Side-chain replacements in an antibody Fv against a DUF4826 family protein

The target is a DUF4826 family protein from Gammaproteobacteria.

Target sequence: MDYGNPEAEERWCNERRDDVCACLQQQGVVHGQVGEWPAWHLAPYVAIWAVESKSNPGRVGWWAISGDLPTDYVSSASIQHPRDAMAAIATRWRDLAERMARGEPTTGISIGESTNWQIMAPLLASRAETLQAWAADPEIWGDL

Starting Fv, numbered sequentially along each chain: VH: EVQLEQSGAELMKPGASVKISCKATGYTFTSMLIEWIKQRPGHSLEWIGEISIRYDYTYYNEKVKGKVTFTADASSNTAYMQLSSLTSEDSAVYYCARDELLPLYWGQGTTLTVSS VL: DIELTQSPATLSVTPGDSVSLSCRASQSVSSFLHWYQQKSHESPRLLIKYVSTLESGIPSRFSGSGSGTDFTLSINSVETEDFGVYFCQQSRSRRRTFGGGTKLDIK

The two are predicted to dock like this:
């Protein structure tokens, strides 16, 4: 990743953190602190956030994603690394896009604020493909 | 899905300036990150730079510094590229492209001819 | 800048032939390599993203492979609509670069 303007990167990260905070609040998630900085990011595209468990301070309770894609989160139950969180989100979005393409009801699903899932399904599937490709690429994760 | 429509072909004299538009329509999640690319026969495609319409920030290829200025109008979802002090080396097809998490989806192109 | 070298510059084939087009990077681009097709008087069209992921609507006779510095676009049983120019493009660095292209011509 080669974004060379630190002020723009910091502003982008701060705004993407606000997106996560808003998403968790809207969804009624009981959580501790959202990390002050992403666990992993590639500005201006995607950031992955560690979200502290409320009941187990100091531990990650959720992993969240924000950027040029819907803001979403997954439980940390079997996920120890932002790379695995990205893979889990990609799988979740692929399954969701397939259900929407088949016209299946999606009640209780809260990804973004849109109710136009038929229009959004191909876009969501495309984002899932990208996340899957990134999660599979060992070079972009370093020693994390 | 976002579609890009570029302004029409331009015939310009050396030393003039030209402004090429790229209007985005359709639905997307994104900040509307637009890449600009130059295609000149006999040369490799050249990345000129990028502009985020929503976030209103820009980044230029160092090789075009002073030649190119990006602007955007968020209310119309339109990006602009202005080329100044035109020479015959600026004759090319210029593309805007939608950056969708790195792969590019291209507009139809704008042909610029600089001739005395 | 990361240089992308495509070979051959021109490839003349008969419809039904299978072909492979090469793209070599001057340094690793990991999986951040994409392939585009450009037909005469048209804009580039995305074929394959991230080395091997086929874009929606692209025929399955197209495939991509490779990693790091060496990449291949394969077309199994070339059809007449496949003639044109093929470009690779890296997005590992912000300063995107393109290969010089391979022209696929009818023999």

All structures and binding effects below are computed predictions rather than measurements.

Round 1 makes heavy-chain T30L+L102V in the starting design, the first parent. Thr30 in CDR-H1 rests against target Asp68, and Leu102 in CDR-H3 against target Tyr45 and Trp134. Predicted affinity declines, so the parent stays. Leu30 meets target Pro70 instead, while Val102 only grazes Trp134. Valine may be too short to span both rings, though either replacement could be responsible.

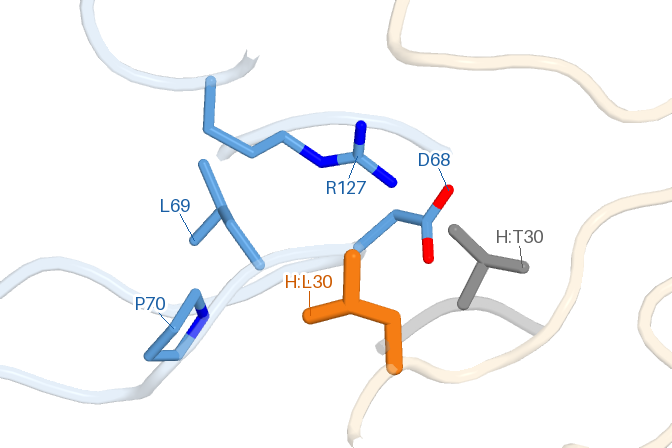
Heavy-chain T30L near target Asp68, Leu69, Pro70 and Arg127, with the old side chain gray, the new one orange and target residues blue. Here and below, any dashes link polar atoms that lie close in one sampled model; the text counts only contacts that most of the models share.

Round 2 tries light-chain R94V in CDR-L3, where the arginine lies against target Tyr3. In this model the Fv binds better, and it becomes the parent. Val94 brushes target Met1 and Asp2, heavy-chain Leu102 gains target Met1, and light-chain Phe32 loses target Trp134. These small exchanges don't clearly explain the gain.

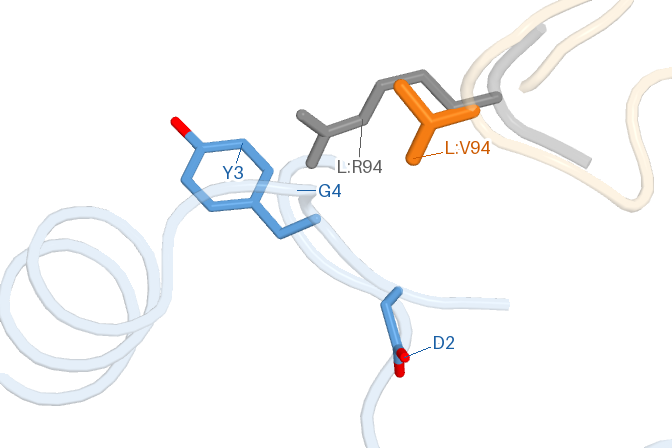
Light-chain R94V beside target Asp2, Tyr3 and Gly4.

Round 3 is light-chain F32L+T53I. Phe32 in CDR-L1 contacts target Leu42 and Ile140, while Thr53 in CDR-L2 just reaches target Glu129. The complex is predicted to form more readily, and both replacements are kept. Leu32 retains only Ile140, and Ile53 lightly touches Glu129 and target Ala133. Aliphatic side chains may fit this edge better, but neither is tested alone.

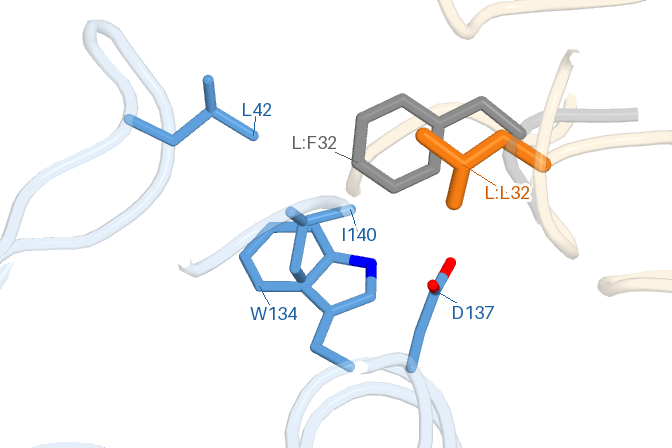
Light-chain F32L with target Leu42, Trp134, Asp137 and Ile140.

Round 4 makes heavy-chain E100V, replacing a CDR-H3 glutamate that forms a salt bridge with target Arg127. Predicted affinity falls sharply, and the parent stands. Val100 sits against target Tyr45, Arg127 and Trp134, but the pose shifts and heavy-chain Asp99 loses its hydrogen bond to Tyr45. The charge pair probably holds the loop in place in a way that nonpolar contact cannot.

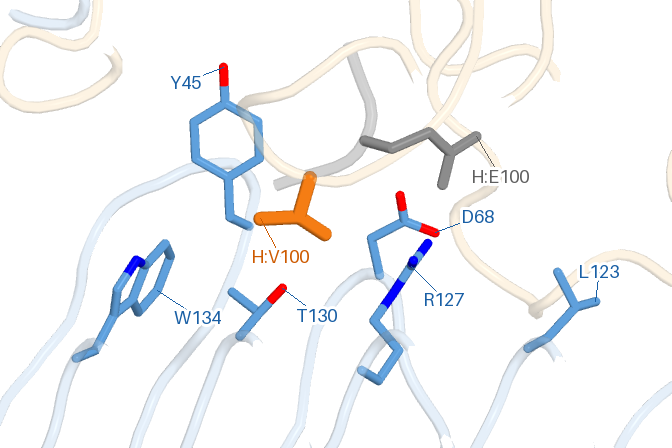
Heavy-chain E100V among target Tyr45, Arg127, Thr130 and Trp134.

Round 5 pairs heavy-chain L33S+E35L in CDR-H1. Leu33 lies against target Pro44 and Tyr45, and Glu35 has no consistent target contact. The Fv is predicted to bind less tightly, so the pair is dropped. Ser33 hardly reaches Pro44, Leu35 makes no lasting contact, and heavy-chain Thr30 and Ser31 lose contacts with target Asp68. Lost hydrophobic cover is a plausible cause, although Leu35 could act indirectly.

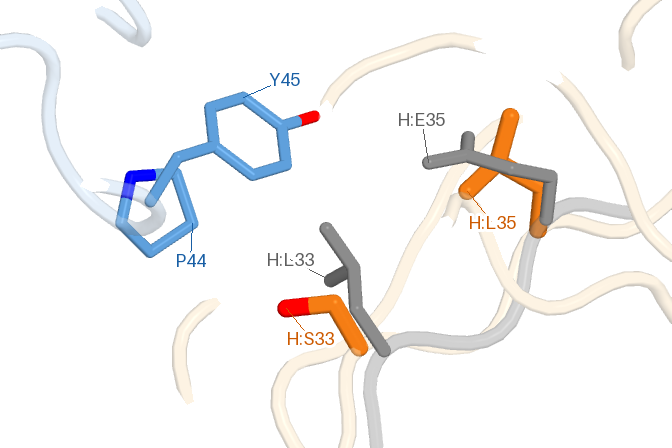
Heavy-chain L33S+E35L near target Pro44 and Tyr45.

Round 6 tries light-chain S91A+V94R in CDR-L3. Ser91 skims target Met1, and Val94 skims target Met1 and Asp2. Predicted affinity stays about level, and the parent is retained. Ala91 behaves like the serine, while the restored Arg94 lies against target Tyr3 and hydrogen-bonds to its backbone. Valine's earlier advantage may therefore depend on its neighbors, or Ala91 may offset the reversal.

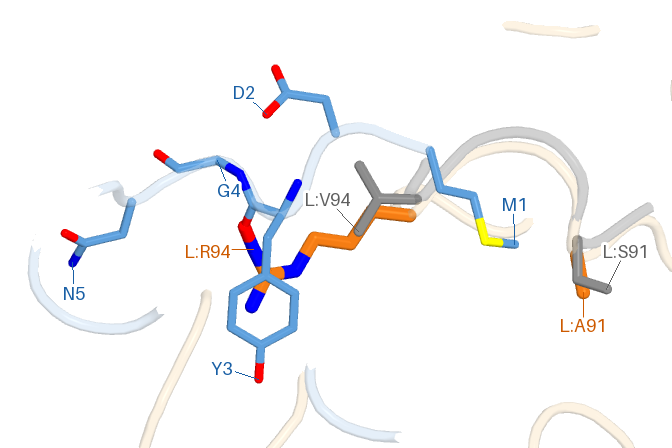
Light-chain V94R+S91A beside target Met1 through Asn5.

Round 7 is heavy-chain F29M+P103L. Phe29 in CDR-H1 contacts target Asp68, Leu69, Pro70 and Leu123, while Pro103 in CDR-H3 has no stable contact. The modelled Fv binds better and becomes the parent. Met29 keeps only Asp68, and Leu103 stays off the target. Heavy-chain Ser31 loses a backbone hydrogen bond to Asp68, but heavy-chain Thr30 now hydrogen-bonds to target Trp12 and Asp68 and touches target Arg16. Either replacement may have let CDR-H1 settle differently.

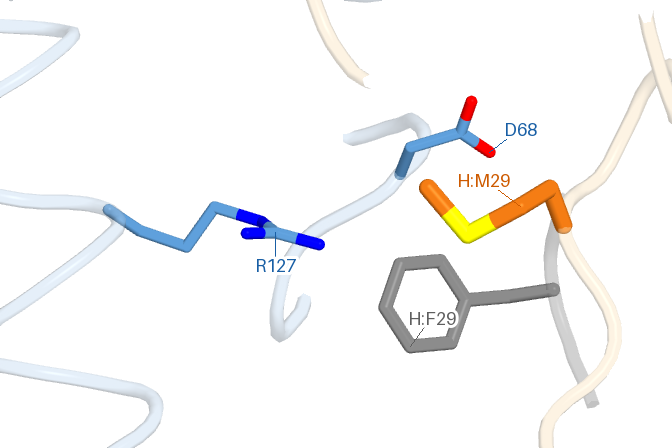
Heavy-chain F29M near target Asp68 and Arg127, with the old binder laid onto the new pose.

Round 8 combines heavy-chain R54D+E100W. Arg54 in CDR-H2 hydrogen-bonds through its backbone to target Arg11, and Glu100 pairs with target Arg127. The complex is predicted to form far less readily, and both are discarded. Asp54 keeps the backbone bond. Trp100 touches Arg127 and hydrogen-bonds to the backbone of target Asp68, while heavy-chain Thr30 loses its bond to target Trp12. As in round 4, the missing salt bridge is the likeliest cause.

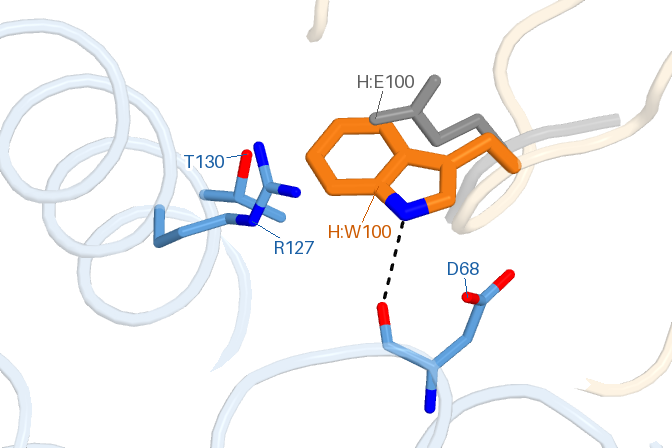
Heavy-chain E100W with target Asp68, Arg127 and Thr130.

Round 9 makes heavy-chain L102D, at the leucine touching target Tyr45 and Trp134. Computed affinity falls, so the leucine stays. Asp102 keeps only Tyr45, and heavy-chain Thr30 loses target Trp12 and Arg16. A short carboxylate, costly to strip of water, probably suits this aromatic patch poorly.

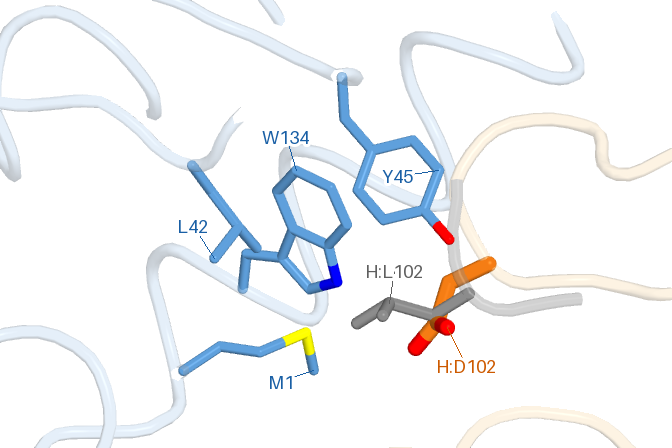
Heavy-chain L102D with target Met1, Leu42, Tyr45 and Trp134.

Round 10 joins heavy-chain S31N+light-chain S31N. The heavy-chain serine rests on target Pro44, and the light-chain serine hydrogen-bonds to target Asp137 through both backbone and side chain. Predicted binding is weaker, and the parent remains. Heavy-chain Asn31 only grazes Pro44 and target Asp68, while light-chain Asn31 loses the side-chain bond. Asparagine may be too large at one or both sites.

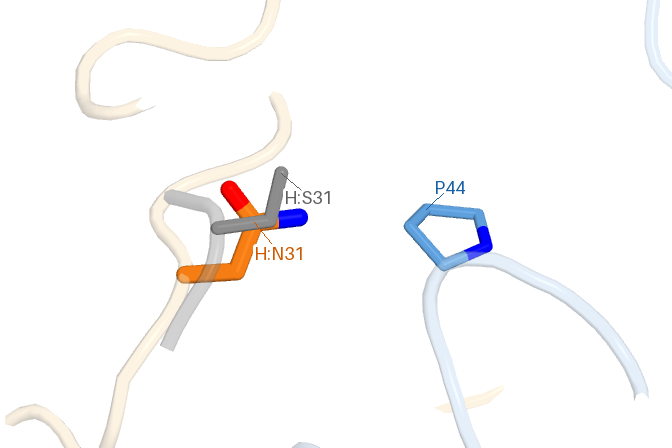
Heavy-chain S31N near target Pro44, with the old binder laid onto the new pose.

Round 11 is heavy-chain E100V+L101D. Glu100 pairs with target Arg127, and Leu101 nestles among target Tyr45, Arg127, Thr130 and Trp134. Predicted affinity declines, so neither is kept. Val100 scarcely meets Arg127. Asp101 takes over the salt bridge and hydrogen-bonds to Thr130, but loses Tyr45. The relocated charge may explain why the drop is milder than in round 4, though the parents differ.

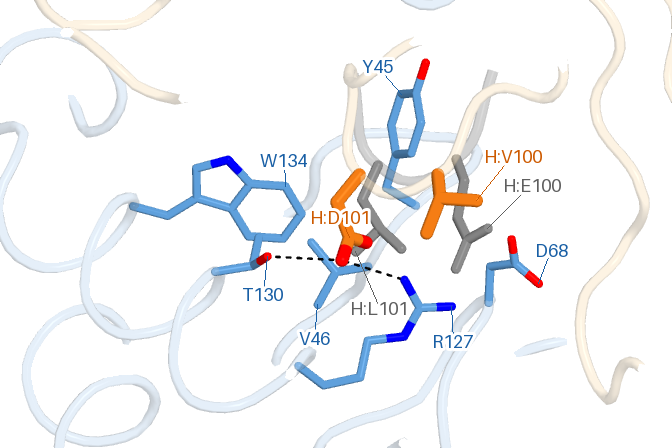
Heavy-chain L101D+E100V among target Tyr45, Arg127, Thr130 and Trp134.

Round 12 tries light-chain Y50F in CDR-L2. The tyrosine covers target Thr130, Ala133 and Trp134 and hydrogen-bonds to Trp134. In the model, binding is about the same, and the parent is unchanged. Phe50 covers the same residues without the bond, suggesting that the ring matters more than its hydroxyl.

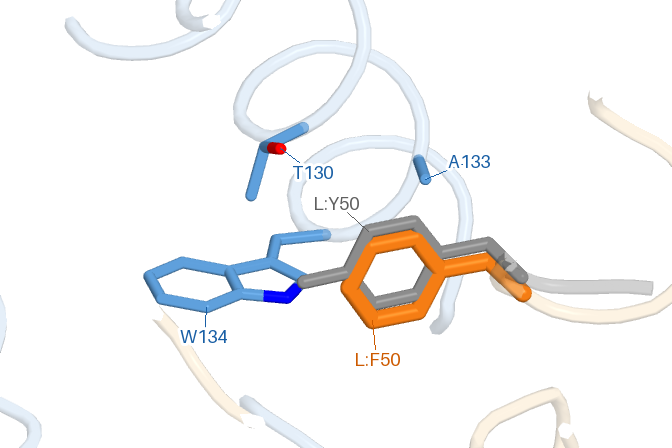
Light-chain Y50F against target Thr130, Ala133 and Trp134.

Round 13 makes heavy-chain Y57L+L102P. Tyr57 in CDR-H2 contacts target Tyr3 and Asn5, and Leu102 contacts target Tyr45 and Trp134. The complex is predicted to form much less readily, and the pair is dropped. In a shifted pose, Leu57 meets target Tyr3, Ala8, Trp12 and Pro44, while Pro102 loses hold of the target. Proline may distort CDR-H3 as well as remove the leucine's contacts, but its effect isn't isolated.

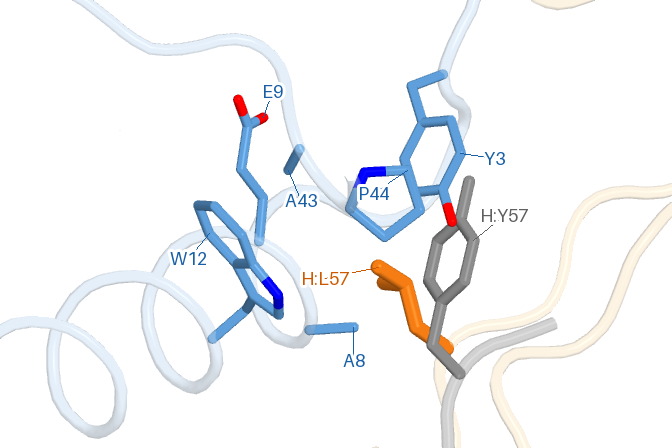
Heavy-chain Y57L near target Tyr3, Ala8, Trp12 and Pro44, with the old binder laid onto the new pose.

Round 14 tests heavy-chain L102I, again at the leucine against target Tyr45 and Trp134. Predicted affinity falls steeply, and Leu102 stays. The pose moves, Ile102 has no lasting target contact, and heavy-chain Thr30 loses target Trp12 and Arg16. Isoleucine is just as hydrophobic but branches closer to the backbone, so the site seems to need leucine's shape.

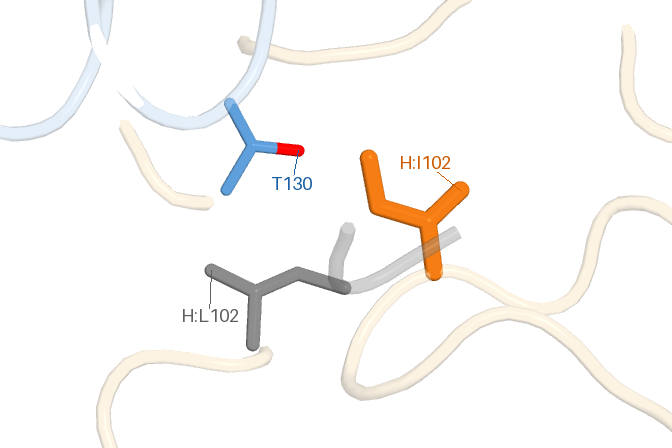
Heavy-chain L102I near target Thr130, with the old binder laid onto the new pose.

Round 15 combines heavy-chain D99G+light-chain S28K. Asp99 in CDR-H3 touches and hydrogen-bonds to target Tyr45, and Ser28 in CDR-L1 hydrogen-bonds to target Glu139. The Fv is predicted to bind far less tightly, so the parent holds. The pose shifts, Gly99 only brushes target Asp68, and Lys28 forms no salt bridge with Glu139. Both hydrogen bonds are gone and glycine may loosen the loop, so either replacement could contribute.

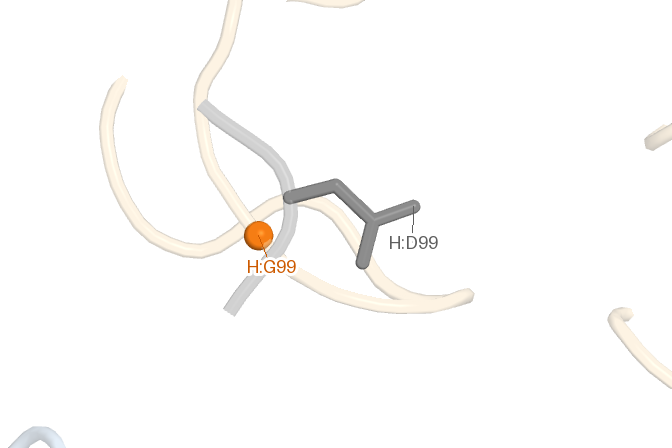
Heavy-chain D99G, with the old binder laid onto the new pose and no target residue close enough to draw.

Round 16 makes heavy-chain R54T, where the arginine's backbone hydrogen-bonds to target Arg11. Predicted affinity hardly moves, and the parent is kept. Thr54 has no consistent target contact, so neither the arginine nor that bond seems essential.

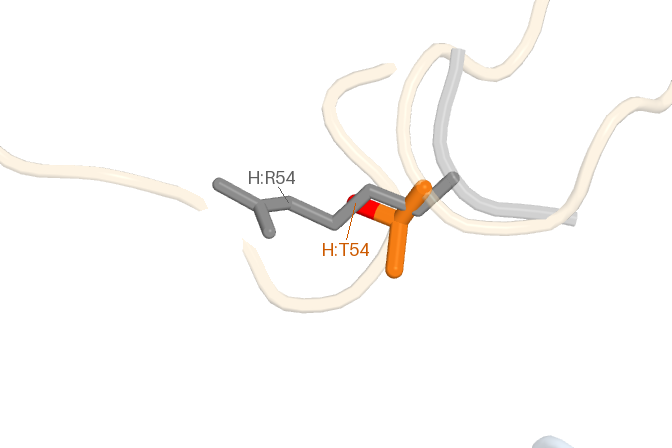
Heavy-chain R54T, with no target residue close enough to draw.

The best design is the one from round 7, carrying heavy-chain F29M+P103L and light-chain F32L+T53I+R94V. It is predicted to bind far better than the start, with a confidently modelled interface.

Final sequence: VH: EVQLEQSGAELMKPGASVKISCKATGYTMTSMLIEWIKQRPGHSLEWIGEISIRYDYTYYNEKVKGKVTFTADASSNTAYMQLSSLTSEDSAVYYCARDELLLLYWGQGTTLTVSS VL: DIELTQSPATLSVTPGDSVSLSCRASQSVSSLLHWYQQKSHESPRLLIKYVSILESGIPSRFSGSGSGTDFTLSINSVETEDFGVYFCQQSRSVRRTFGGGTKLDIK

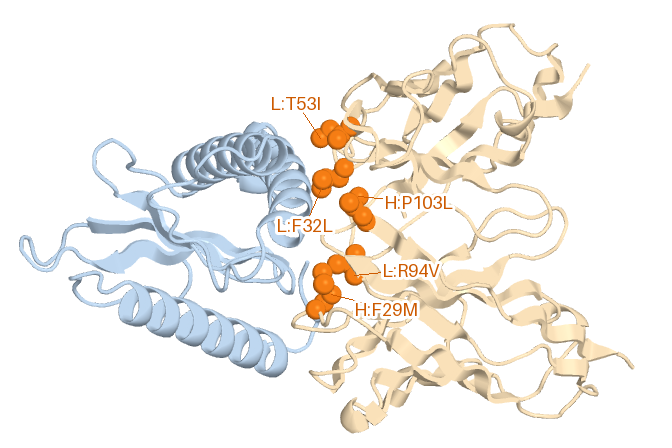
The final complex, with the target pale blue, the binder pale orange and side chains that differ from the start as orange spheres.

The predictions favor keeping the center of CDR-H3 intact. That means heavy-chain Asp99 bonded to target Tyr45, an acid at heavy-chain 100 facing target Arg127, and heavy-chain Leu101 and Leu102 against target Tyr45 and Trp134. The evidence is firmest for Glu100 and Leu102, which are each replaced alone.

Around that center, the predictions favor a hydrophobic heavy-chain 33 over target Pro44 and Tyr45, and heavy-chain Thr30 bonded to target Trp12 and Asp68. They also favor light-chain Ser28 and Ser31 facing target Glu139 and Asp137, although all these preferences come from paired replacements. Light-chain 50 accepts either tyrosine or phenylalanine over target Thr130, Ala133 and Trp134, and heavy-chain 54 tolerates threonine.

The modelled gains come from outside that center, mostly by trading large side chains for smaller nonpolar ones. What the predictions disfavor is removing the charge opposite target Arg127, or putting a charged, beta-branched or proline residue at heavy-chain 102.